# Tuning a minibinder for a MobA-like protein

The target is a MobA-like NTP transferase domain-containing protein from Streptosporangiales.

Target sequence: MLTRVVAVLVTPGMAGAAPPGVDPAEFLTAMAEDTYEMIAGLELVRPVILSAGVPGLAEIAWPGTPVLPIGSPTGAFAALAALSEARADEAGPDEARADEARADEAGADEAGAETADEAVVVSGDAPDLPPLLIGKLFRELGRANLAVCPAEGGGAVAVAARLPVPGWAAPDLDEPDVVAAMRRRAPGPRMVATGPGWHRLRKPEDVTRLDPGLEGWDNTRALLM

Starting binder: GKSLYSKIFTAEEFAEGSELKELLKKYKDDYVIIYKNSKGNYEVYFTKSAYKARLLRIYGKKR

Every structure and outcome here reflects a computer prediction of the interface, not a laboratory measurement.

## 1. S6W

Problem: Binder Ser6, on the first strand, just grazes target Pro63. What does S6W do?

Solution: The variant ranks far better and becomes the running best. The binder adjusts its position, and Trp6 rests against Pro63. Its broad ring probably covers nonpolar surface that serine leaves exposed.

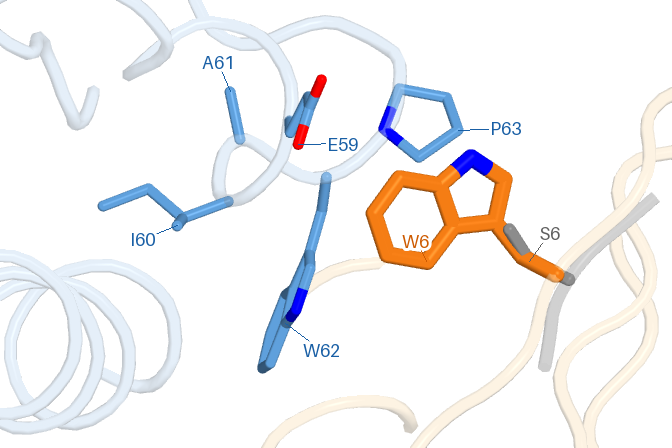
S6W beside target residues Glu59 to Pro63, with the old side chain gray, the new one orange and the target blue. In every panel, a dashed line is a polar contact in that particular model; the text follows the consensus of the predictions, so the two can differ.

## 2. K39E, S49L, Y51F

Problem: Binder loop residues Lys39 and Ser49 brush target Glu95 and Asp218, respectively, while Tyr51 in helix 3 lies against target Glu215 and Gly216. How do K39E, S49L and Y51F fare?

Solution: They rank far worse, with no reliable placement for the binder, and are dropped. A negative charge, a greasy side chain and a lost hydroxyl could each suit these acidic surroundings poorly.

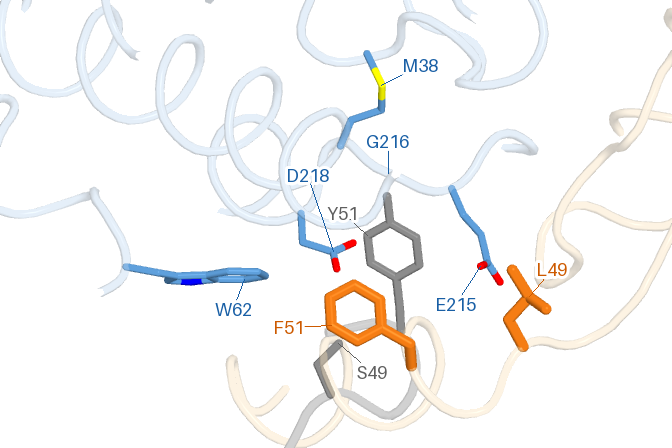
Y51F and S49L with target Glu215, Gly216 and Asp218.

## 3. N41E, I58N

Problem: Binder Asn41, on strand 3, has no lasting contact, while Ile58 in helix 3 leans on target Gly41 and Glu43. What follows from N41E and I58N?

Solution: The ranking holds about level, so the running best stays. Binder Glu41 remains free, and Asn58 touches target Gly41 and hydrogen-bonds to its backbone. As the binder shifts, its Lys62 gains target Val45 and its Leu55 loses target Trp62, perhaps an even trade.

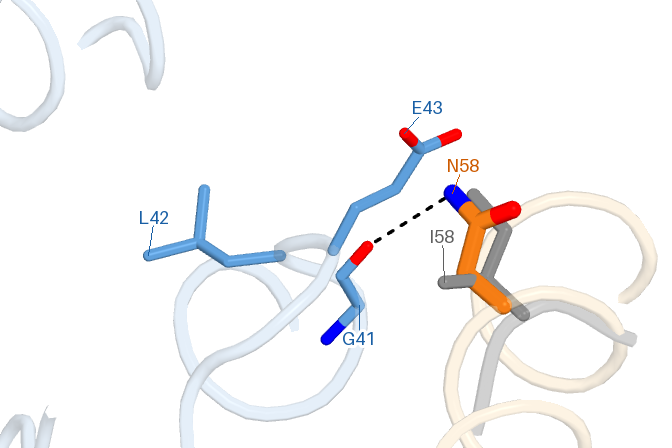
I58N with target Gly41, Leu42 and Glu43.

## 4. R54K, L55V, L56Q

Problem: In binder helix 3, Arg54 forms a salt bridge with target Glu215, Leu55 contacts target Glu37, Gly41 and Trp62, and Leu56 also meets Trp62. What happens with R54K, L55V and L56Q?

Solution: Binding is predicted to be badly impaired, and the variant, which cannot be placed confidently, is discarded. Shortening one leucine and making the other polar may weaken the nonpolar cover over Trp62, though no change is tested alone.

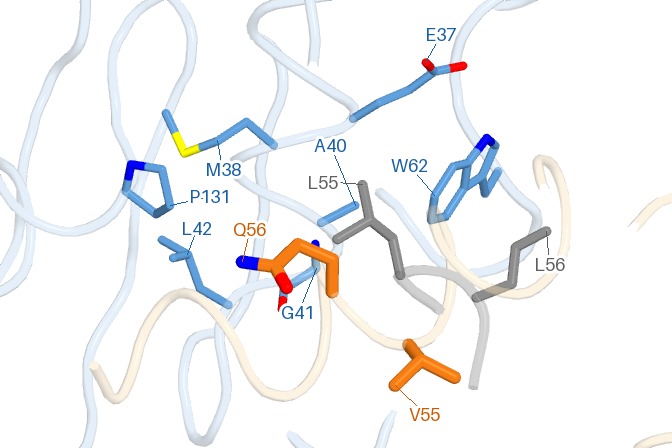
L55V and L56Q laid onto the earlier pose, near target Glu37, Gly41 and Trp62.

## 5. R54H, Y59A

Problem: Binder Arg54 pairs with target Glu215. Further along helix 3, Tyr59 nestles against target Ala40, Pro47, Trp62 and Pro63, hydrogen-bonding to Thr65 and nearby backbone. How does R54H with Y59A compare?

Solution: It ranks far worse, has no dependable pose and is not kept. Alanine supplies neither tyrosine's ring nor its hydroxyl, a likely cause, although the mostly uncharged histidine may contribute.

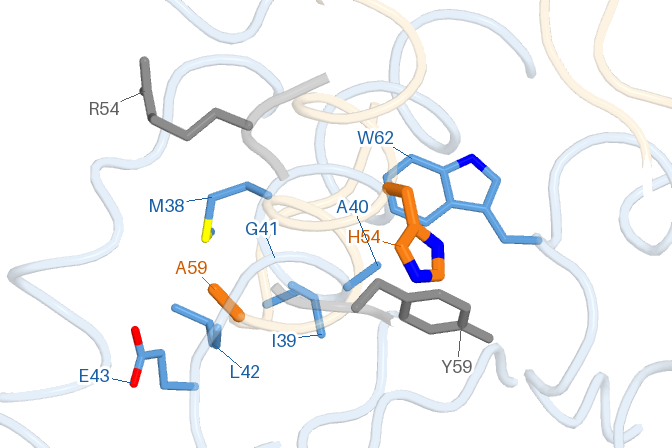
Y59A and R54H laid onto the earlier pose, near target Ala40, Gly41 and Trp62.

## 6. K2R

Problem: Binder Lys2, in the N-terminal loop, makes no consistent contact. Does K2R matter?

Solution: The ranking hardly moves, and Lys2 stays. The binder shifts and Arg2 skims target Thr29, Glu33 and Asn219, apparently too lightly to help.

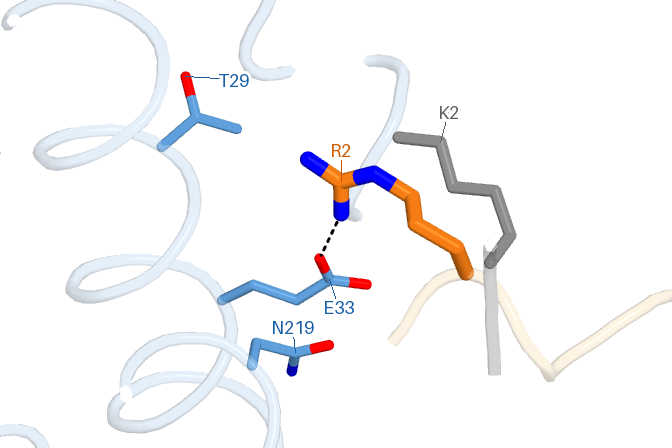
K2R with target Thr29, Glu33 and Asn219.

## 7. L4T

Problem: Binder Leu4, in the same loop, sits against target Trp62. What is the effect of L4T?

Solution: Predicted binding is essentially unchanged, so Leu4 remains. Thr4 only grazes target Glu37 and Trp62, but the binder resettles, bringing its Tyr45 to Trp62 and its Lys52 into a hydrogen bond with target Asn219. These gains may offset the smaller side chain.

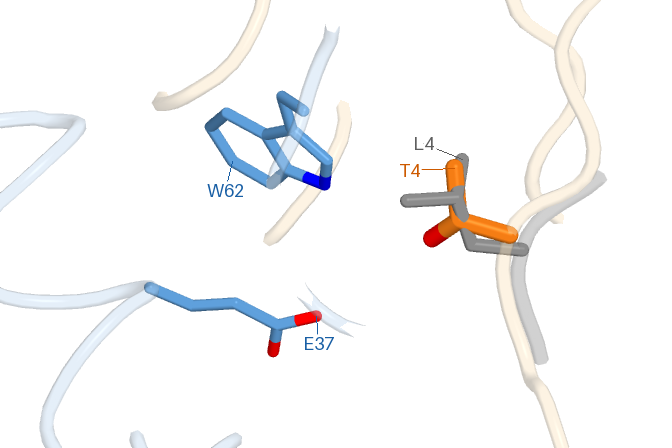
L4T with target Glu37 and Trp62.

## 8. L4V, I8V, I58N

Problem: Binder Leu4 touches target Trp62, Ile8 on strand 1 touches target Pro63, and Ile58 touches target Gly41 and Glu43. Where do L4V, I8V and I58N lead?

Solution: This variant ranks better and takes over as the running best. Val4 brushes Glu37 and Trp62, Val8 keeps Pro63, and Asn58 hydrogen-bonds to the Gly41 backbone. The binder moves: its Ser3 bonds to target Asn219, Trp6 reaches target Ile60, and Tyr45 meets Trp62, which Leu55 leaves. Smaller side chains may allow a snugger fit, but no single change can take the credit.

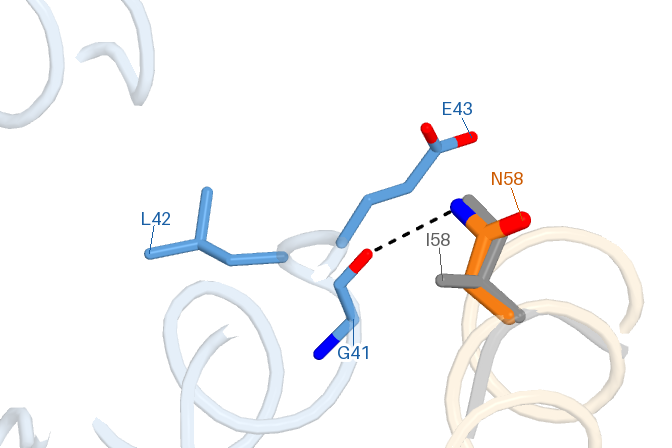
I58N with target Gly41, Leu42 and Glu43.

## 9. K2R

Problem: Binder Lys2 now hydrogen-bonds to the backbone of target Glu59. What does K2R do in this setting?

Solution: It ranks about the same and is set aside. Arg2 lies against target Glu33 and Ile60 and forms a salt bridge with Glu33, but gives up the backbone bond, plausibly canceling the gain.

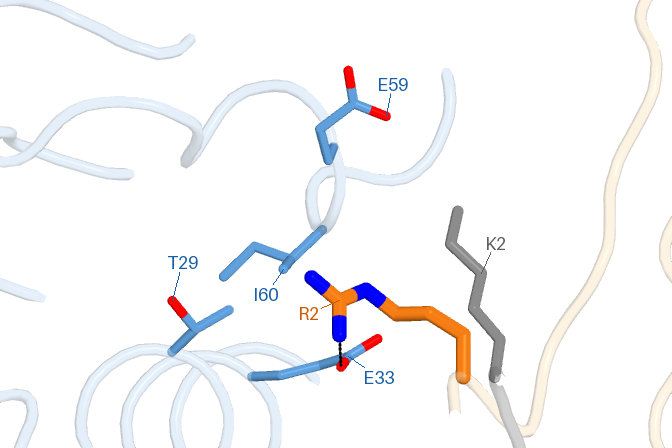
K2R with target Thr29, Glu33, Glu59 and Ile60.

## 10. K2R, L56V

Problem: Binder Lys2 bonds to the target Glu59 backbone, and Leu56 contacts target Trp62. What if K2R comes with L56V?

Solution: The pair is predicted to improve binding and becomes the running best. Arg2 holds both the Glu33 salt bridge and the Glu59 bond, while Val56 still meets Trp62. Binder Ser3 and Val4 engage target Glu37, and Ser3 adds a backbone bond to target Asn219. Binder Arg54 loses Glu215, and Leu55 loses Glu37.

Since K2R alone makes little difference, L56V seems to tip the balance, at least alongside Arg2. Valine stays nonpolar, and its smaller size may let the N-terminal loop settle in.

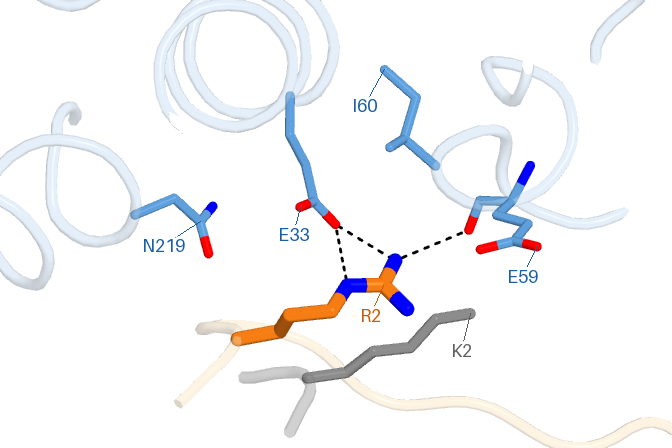
K2R with target Glu33, Glu59, Ile60 and Asn219.

## 11. E16D, D30M, R54K

Problem: Binder Glu16 in helix 1, Asp30 in a loop and now Arg54 all lack stable target contacts. What comes of E16D, D30M and R54K?

Solution: The ranking barely changes, and none is retained. The new residues also stay clear of the target, which probably explains the tie, although binder Val4 loses target Glu37.

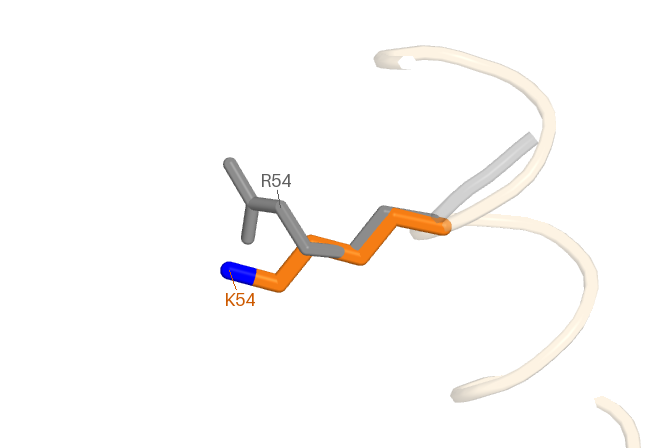
R54K, with no target residue close enough to draw.

## 12. F9L, S18K, G60V

Problem: Binder Phe9 on strand 1, Ser18 in helix 2 and Gly60 in helix 3 do not engage the target. How do F9L, S18K and G60V rank?

Solution: They come out about even, leaving the running best in place. No replacement gains a lasting contact, and the fold presumably tolerates them.

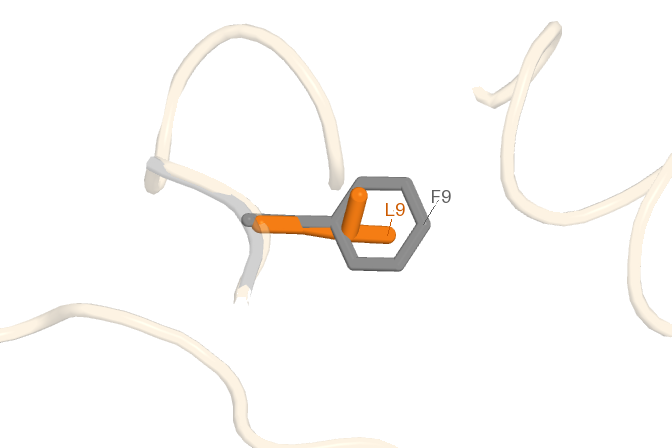
F9L, with no target residue close enough to draw.

## 13. E16D

Problem: Binder Glu16 has no regular partner on the target. What does E16D do alone?

Solution: Predicted binding stays level, and Glu16 is kept. Aspartate preserves the charge and likewise finds no partner, so the interface likely feels little.

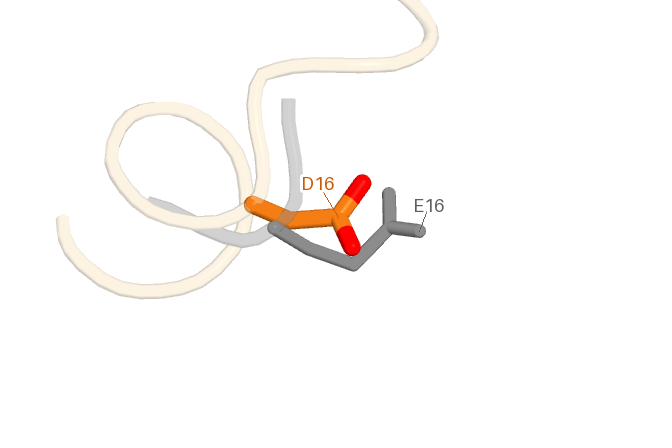
E16D, with no target residue close enough to draw.

## 14. R54K

Problem: Binder Arg54 no longer pairs with target Glu215. How does R54K fare by itself?

Solution: It ranks about the same and is not adopted. Lys54 is also unengaged, while binder Tyr59 picks up target Pro63. This casts suspicion on the leucine changes in variant 4, although Arg54 still has its salt bridge in that variant's parent.

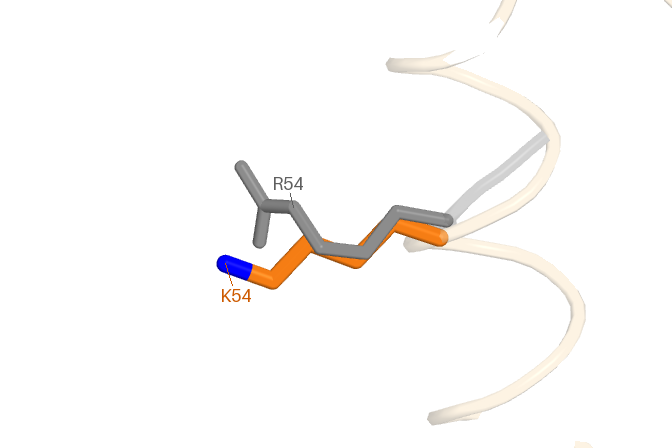
R54K, with no target residue close enough to draw.

## 15. Y31I

Problem: Binder Tyr31, on strand 2, makes no lasting target contact. What does Y31I do?

Solution: The variant ranks far worse and is dropped. The binder adopts a different pose, with Ile31 grazing target Arg139. Lost contacts at this position cannot explain the result; Tyr31 may instead support the binder's fold.

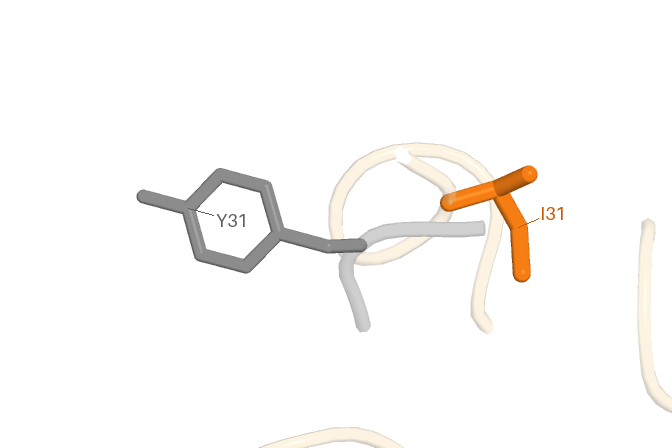
Y31I with the two binders superimposed and no target residue close enough to draw.

## What this target wants

The best design is variant 10, carrying K2R, L4V, S6W, I8V, L56V and I58N. It ranks far better than the start, with a confidently predicted interface.

Final binder: GRSVYWKVFTAEEFAEGSELKELLKKYKDDYVIIYKNSKGNYEVYFTKSAYKARLVRNYGKKR

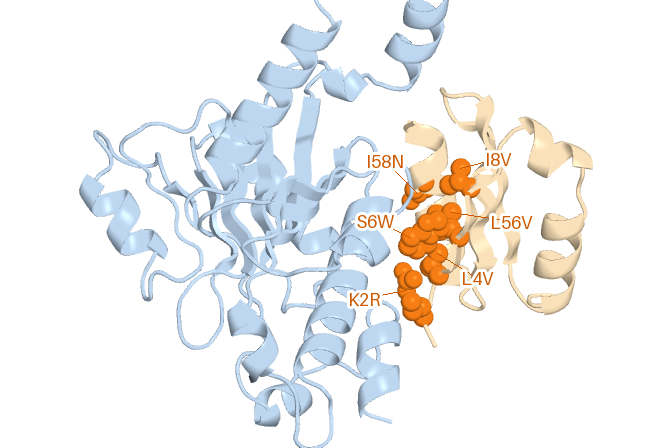
The final complex, target pale blue and binder pale orange, with side chains that differ from the start as orange spheres.

The predictions favor nonpolar cover for target Trp62 and Pro63. A large aromatic at binder position 6 gives the clearest gain, with Trp6 finally spanning target Glu59 to Pro63. Binder Tyr45 and compact valines at 4, 8 and 56 surround the same patch, and Tyr59 supplies both a ring and hydrogen bonds beside it.

Around this patch, they favor positive charges facing the target's acids: binder Arg2 at Glu33, and Lys52 at Asp34 and Glu37. Binder Ser3 bonds to target Glu37 and Asn219, while polar Asn58, Lys62 and Arg63 bond to target backbone. Binder Tyr51 covers target Glu215 and Gly216, and Leu55 covers target Gly41.

The predictions disfavor variants that strip Tyr59, combine a shorter residue 55 with a polar 56, or make acidic and greasier substitutions near target acids, though all of these come from grouped changes. Most changes away from the interface are neutral, but Tyr31 is worth keeping even without a target contact.